Client: The target is a bacterial HTH MarR-type domain-containing protein: MRRAGKELDLKAQVLKRYQELLKERNEIDGELKGLEIYLKSVGSVKAPRKSRKSTKSTGKKKGSATEMILSVIGKHGDGVSIDQIMKETGLGRQTVNGVLNRMKKEKKVKAVKRGIYVKS

The starting binder is a 71-residue minibinder: SPEEMEDAYEAEDIAVEVISPIIYFMSEAQYNAFIAKAIREYMRLKREGKLDEFKAYLEELKAELIAELLQ

This is the structural model for those sequences.
């Protein structure tokens, strides 16, 4: 065994720890987001950048992308495509798909066929 | 074509589920590249009758992306 193997081991260790931290952070962010919505109920911050970002500013006031997407889906009771959601909300595909995936898990929407969503 | 569009949506739907833990840390370019690779591989595996290998491919692709994000 050698000290040379240490560099390979270090990369693996860092990747594993990063994945663990991402999982923990994702769980914490979800809980904080829910608590934030309940406690503030008014203009909260939000920045799309990354990292911790100032979710404090007011932006979409918290869940604003979710509200916009749900509003569009509600307007089209017979179903709405991802492309239509993007056009009406101005949101990027990455954001729309991320929110739709979460809302499907929360049973707030369902896909009636590929790419077409309705409120549950 | 309609069939290809349905395959693309299916591949993207599965891919989004796989990357959901890190999706907000990805740049738009990283997201688009991941989805493009997912769609291409889904259609290849479907033609070969090997769709059961699709999620394993996505997990490998995700692992590479995570390593890239750590740099």
């Amino acid at each position: 065994m050698r000290r040379a193997g240490k560099e390979l081991d270090l990369k693996a260790q860092v990747l594993k720890r990063y994945q663990e931290l991402l999982k923990e952070r994702n769980e914490i962010d979800g809980e904080l987001k829910g608590l934030e919505i309940y406690l503030k109920s008014v203009g909260s911050v939000k920045a799309p950048r990354k990292s911790r970002k100032s979710t404090k500013s007011t932006g979409k006031k918290k869940g604003s992308a979710t509200e916009m997407i749900l509003s569009v889906i509600g307007k089209h009771g017979d179903g709405v495509s991802i492309d239509q959601i993007m056009k009406e909300t101005g949101l990027g595909r990455q954001t729309v798909n991320g929110v739709l995936n979460r809302m499907k898990k929360e049973k707030k929407v369902k896909a009636v066929k590929r790419g077409i969503y309705v409120k549950s | 074509s309609p069939e290809e569009m349905e395959d693309a949506y299916e591949a993207e739907d599965i891919a989004v589920e796989v990357i959901s833990p890190i999706i907000y840390f990805m740049s738009e370019a990283q997201y688009n590249a991941f989805i493009a690779k997912a769609i291409r591989e889904y259609m290849r595996l479907k033609r070969e009758g090997k769709l059961d290998e699709f999620k394993a491919y996505l997990e490998e692709l995700k692992a590479e992306l995570i390593a890239e994000l750590l740099q």

Where do they meet?

Consultant: Mainly along the target's helical stretch from R93 to K105, and at its loop residue R114. The binder's first helix offers acidic side chains to this basic surface, while the following loop and second helix meet target Q94 and N97. All structures and outcomes here are predictions, with no measured affinities behind them. Each round modifies the parent, meaning the best design so far.

Client: Take S20D, in the binder's loop, where serine just grazes target N101 and K105. Is it correct that this outperforms the parent?

Consultant: Incorrect; predicted performance is on par, so the parent stays. D20 forms salt bridges with target R102 and K105, but the binder shifts and its D13 loses a bridge to target K104. The gains and loss may cancel.

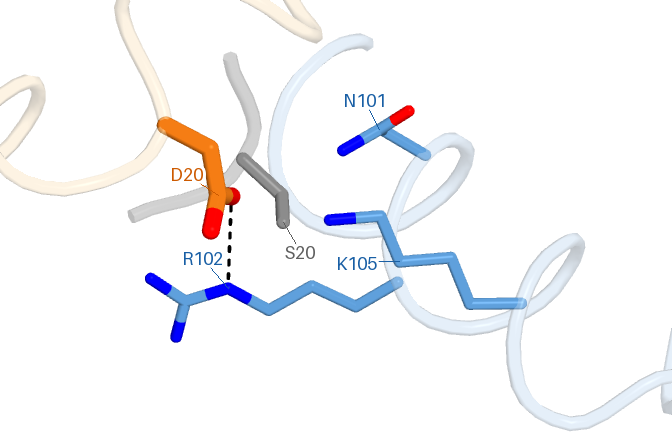
S20D beside target N101, R102 and K105, with the old side chain gray, the new one orange and target residues blue. Dashes in these pictures mark polar contacts in a single prediction; a bond that most other predictions lack is treated as absent in the text.

Client: In the binder's first helix, E12 rests against target R93, forms a salt bridge with it and hydrogen-bonds to N97, while E17 brushes target N101. I66, in the third helix, has no lasting contact. If we make E12Y/E17Q/I66D, do we lose affinity?

Consultant: Yes, predicted affinity falls sharply, and we keep the parent. No reliable binding arrangement emerges. Losing E12's charge is a plausible cause, but the three changes cannot be separated.

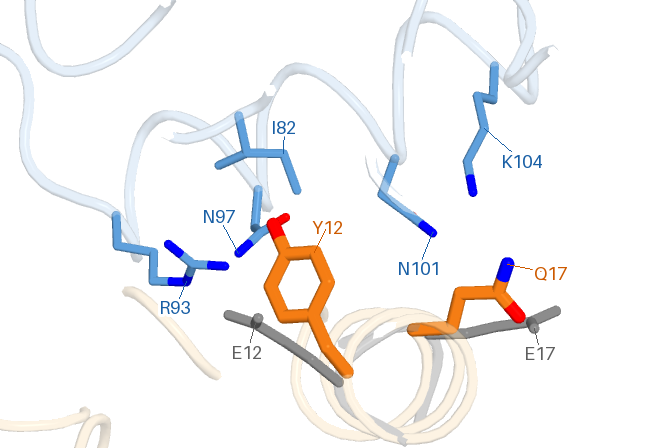
E12Y and E17Q overlaid on the parent's pose, with target I82, R93, N97, N101 and K104.

Client: The binder's loop residue F25 leans on target L22 and R25, and M43 in its second helix has no regular partner. Does F25S/M43R make a better or a worse binder?

Consultant: A better one, by prediction, and it becomes the parent. The binder repositions, yet neither new residue holds a target contact. The phenylalanine's packing appears dispensable, but the contacts don't explain the gain.

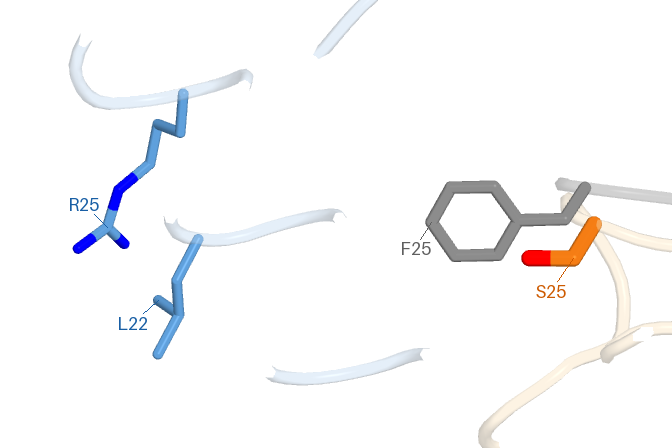
F25S with target L22 and R25.

Client: True or false: E12M, replacing the glutamate that holds target R93 and N97, weakens the binder.

Consultant: True, it is predicted to be much weaker, and is dropped. The binder finds no dependable placement. Methionine has comparable reach but no charge, which suggests that packing cannot replace the carboxylate's bonds.

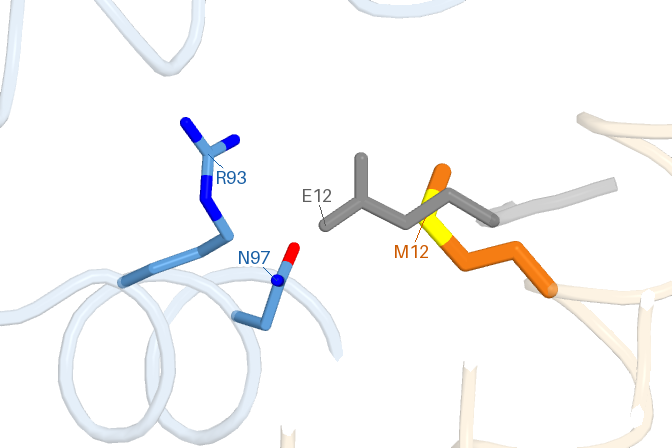
E12M with target R93 and N97.

Client: E12D keeps the negative charge facing target R93 and N97. Tell me if it compromises binding.

Consultant: Yes, predicted binding is severely compromised, so E12 stays. Again there is no trustworthy pose. Aspartate is one carbon shorter, and probably cannot reach both partners as glutamate does.

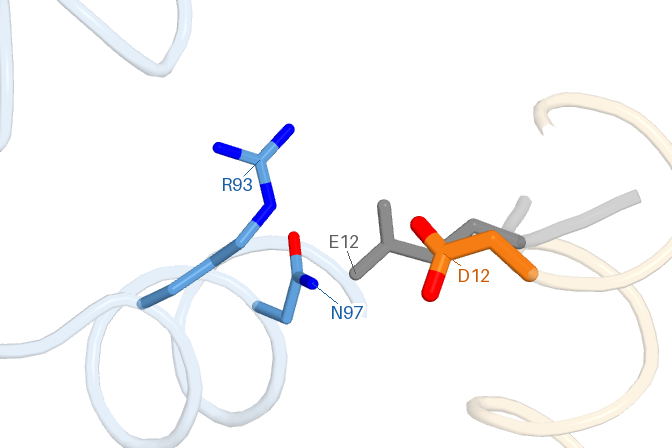
E12D with target R93 and N97.

Client: Besides E12's hold on target R93 and N97, the parent's loop has S20 hydrogen-bonding to target K105 and S27 skimming Q94. Is E12Q/S20P/S27Y deleterious?

Consultant: Yes, strongly so in the prediction, and the parent stands. No convincing complex forms. Glutamine keeps the length but cannot make a salt bridge, though proline may also distort the loop and the tyrosine's part is unknown.

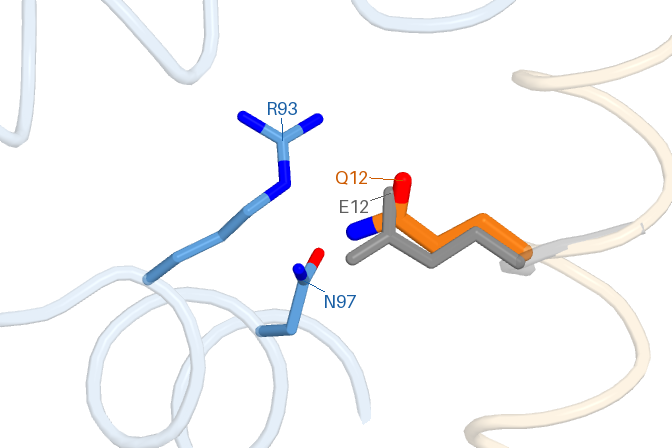
E12Q overlaid on the parent's pose, with target R93 and N97.

Client: Next is E12W/V16A/Y24Q. Binder E12 pairs with target R93, and V16 sits against target N97 and N101. The loop's Y24 lies on target G98 and hydrogen-bonds to V99's backbone. Does this variant outperform the parent?

Consultant: No, it is predicted to underperform badly and is discarded. Its placement is too uncertain to assign contacts. Replacing E12 could suffice, so this says little about the other two positions.

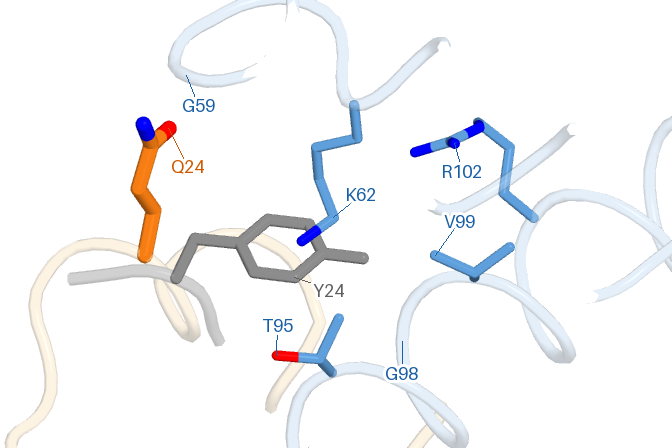
Y24Q overlaid on the parent's pose, with target G59, K62, T95, G98, V99 and R102.

Client: Y24F removes only the hydroxyl from that ring over target G98, and with it the bond to V99's backbone. Do we lose affinity?

Consultant: No, we are predicted to gain it, and this is the new parent. F24 nestles against target K62, G98 and V99. The binder shifts, letting its E17 bond to target N101 and K105, while its I23 stops packing on Q94. Glycine leaves room for a flat ring, which may settle better without a hydroxyl to accommodate.

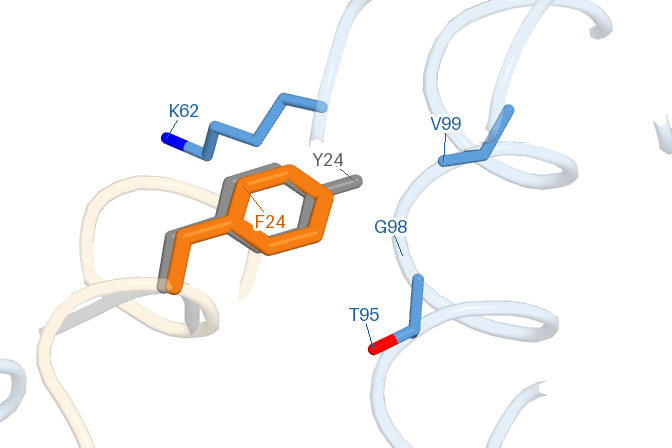
Y24F with target K62, T95, G98 and V99, the old binder overlaid on the new pose.

Client: L69, in the binder's third helix, makes no consistent target contact. Is L69F a better or a worse binder?

Consultant: Neither; it stays comparable in the prediction, so the parent remains. F69 finds no partner either, so the extra bulk seems unused. Binder F24 loses touch with target K62 at no apparent cost.

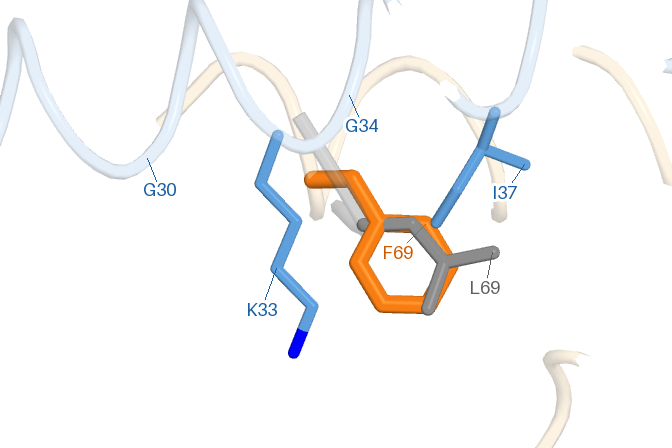
L69F with target G30, K33, G34 and I37, the old binder overlaid on the new pose.

Client: True or false: E12S/S27K weakens the binder. E12 still engages target R93 and N97, and S27 only grazes target Q94.

Consultant: True, predicted binding is far weaker, and we leave both behind. The pose moves, S12 holds nothing, and K27 merely brushes Q94. Serine, short and neutral, is the likelier culprit, although it is not isolated.

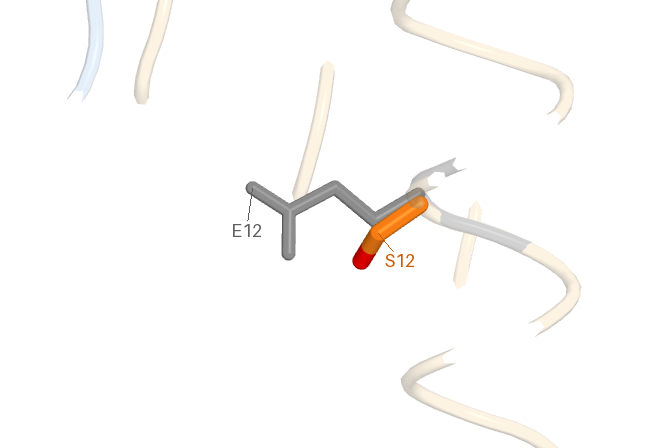
E12S with the old binder overlaid on the new pose and no target residue near enough to draw.

Client: E10, in the binder's first helix, lies against target R114 and forms a salt bridge with it. Tell me if E10Y compromises binding.

Consultant: No, predicted binding is intact, though no better, so E10 stays. Y10 still packs on R114, and a ring against arginine may substitute for the charge pair. As the pose shifts, binder E17 releases target N101 and K105, and F24 leaves K62, so those contacts look nonessential here.

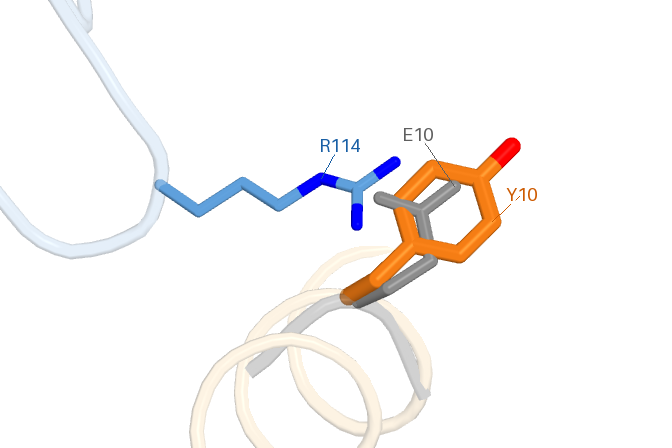
E10Y with target R114, the old binder overlaid on the new pose.

Client: Binder F24 contacts target K62, G98 and V99. S25 has no steady partner, and E28, in the second helix, skims target Q94. Is F24I/S25E/E28P deleterious?

Consultant: Yes, it is predicted to bind worse and is not kept. I24 loses the ring's contacts, E25 bridges to target K33, and P28 still skims Q94. The shifted binder adds packing from P21 to target K40 and from I23 to Q94, but loses its E17 bonds. Branched isoleucine may fit poorly over glycine, though any of the three could contribute.

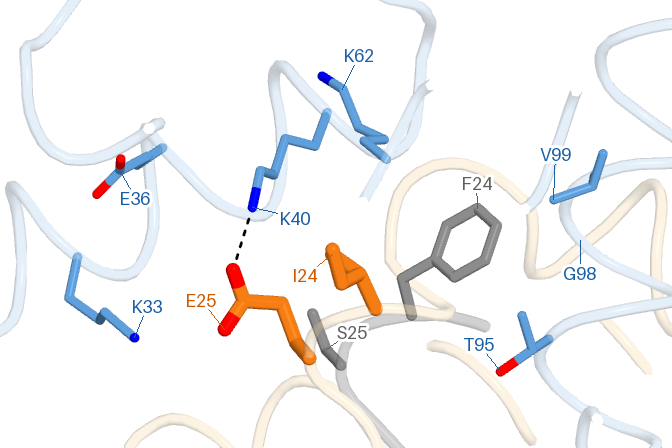
S25E and F24I with target K33, E36, K40, K62, T95, G98 and V99.

Client: E28Q neutralizes that glutamate at the fringe of target Q94. Is it correct that it outperforms the parent?

Consultant: Incorrect; the two are predicted to be level, and the parent stays. Q28 remains peripheral, so its charge probably matters little. The pose adjusts, and binder F24 again slips from target K62.

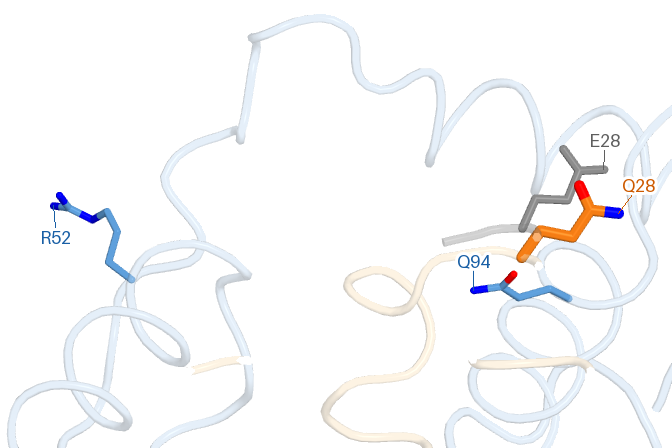
E28Q with target R52 and Q94.

Client: Neither L69 nor the binder's terminal Q71 has a persistent target contact. With L69A/Q71Y, do we lose affinity?

Consultant: No, predicted affinity is kept but not raised, so neither carries forward. The pose shifts, A69 stays unengaged and Y71 only flicks past target K16. Both positions seem to contribute little.

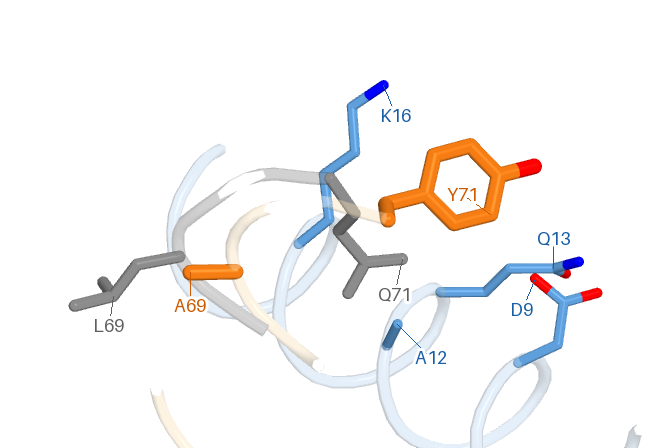
L69A and Q71Y with target D9, A12, Q13 and K16, the old binder overlaid on the new pose.

Client: Binder E17 hydrogen-bonds to target N101 and forms a salt bridge with K105. Is E17D a better or a worse binder?

Consultant: A better binder, as modelled, and it becomes the parent. D17 keeps the same partners, so contacts alone don't explain it. Perhaps the shorter side chain gives up less flexibility on binding.

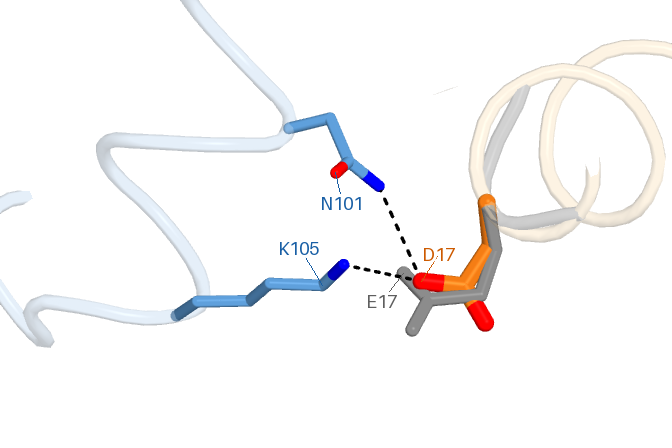
E17D with target N101 and K105, the old binder overlaid on the new pose.

Client: In the binder, D13 bridges to target K104, S20 hydrogen-bonds to target K105, and the third helix's E59 has no stable contact. True or false: D13E/S20D/E59K weakens binding.

Consultant: False, predicted binding strengthens, and all three carry forward. E13 retains K104, and K59 stays unengaged. D20 bridges to target R102 and K105, hydrogen-bonds to N101 and adds a backbone hydrogen bond with R102, against which binder F24 now also packs. S20D alone was neutral in the starting design, where the K104 bridge broke. The longer E13 may preserve it as the pose shifts, but no single change can take the credit.

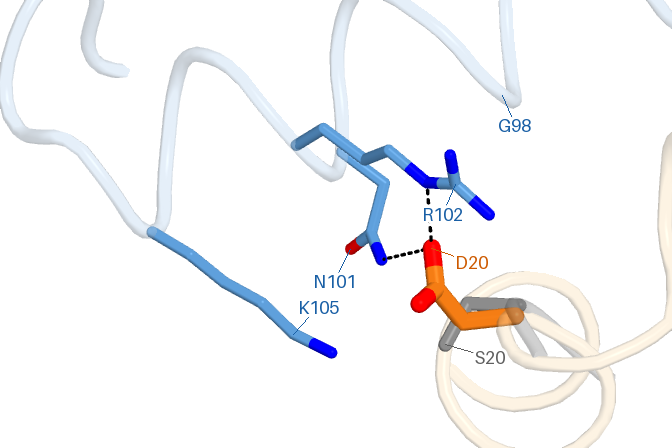
S20D with target G98, N101, R102 and K105, the old binder overlaid on the new pose.

Client: Which design comes out best overall?

Consultant: That last one, carrying D13E/E17D/S20D/Y24F/F25S/M43R/E59K. It is predicted to bind far better than the start, with a confidently modelled interface. Its sequence is: SPEEMEDAYEAEEIAVDVIDPIIFSMSEAQYNAFIAKAIREYRRLKREGKLDEFKAYLKELKAELIAELLQ

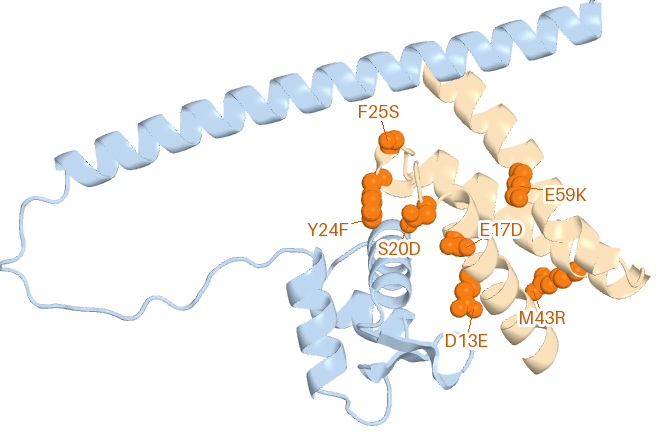
The whole final complex, with the target pale blue, the binder pale orange and side chains differing from the start as orange spheres.

Client: So what does this target want from a binder?

Consultant: Above all, the predictions favor glutamate at binder position 12, with both the charge and the reach to hold target R93 and N97. They also favor acidic residues at 13, 17 and 20 facing target K104, K105 and R102, with aspartate preferred at 17, and phenylalanine at 24 over target G98 and V99.

Around that core, binder V16 packs on target N97 and N101, Y31 meets Q94 and N97, and positions 23 and 26 make backbone hydrogen bonds with Q94. Binder Y9 lies on target R114 and G115, and L70 on target V14 and R17. None of these supporting positions is tested alone. Position 10 accepts glutamate or tyrosine against R114, while 28, 69 and 71 offer no gain from the changes tried.

The predictions argue against shortening or neutralizing E12 and, less firmly, against giving up the ring at 24. They also caution against assuming that a new salt bridge helps, since a shifted pose can cost contacts elsewhere.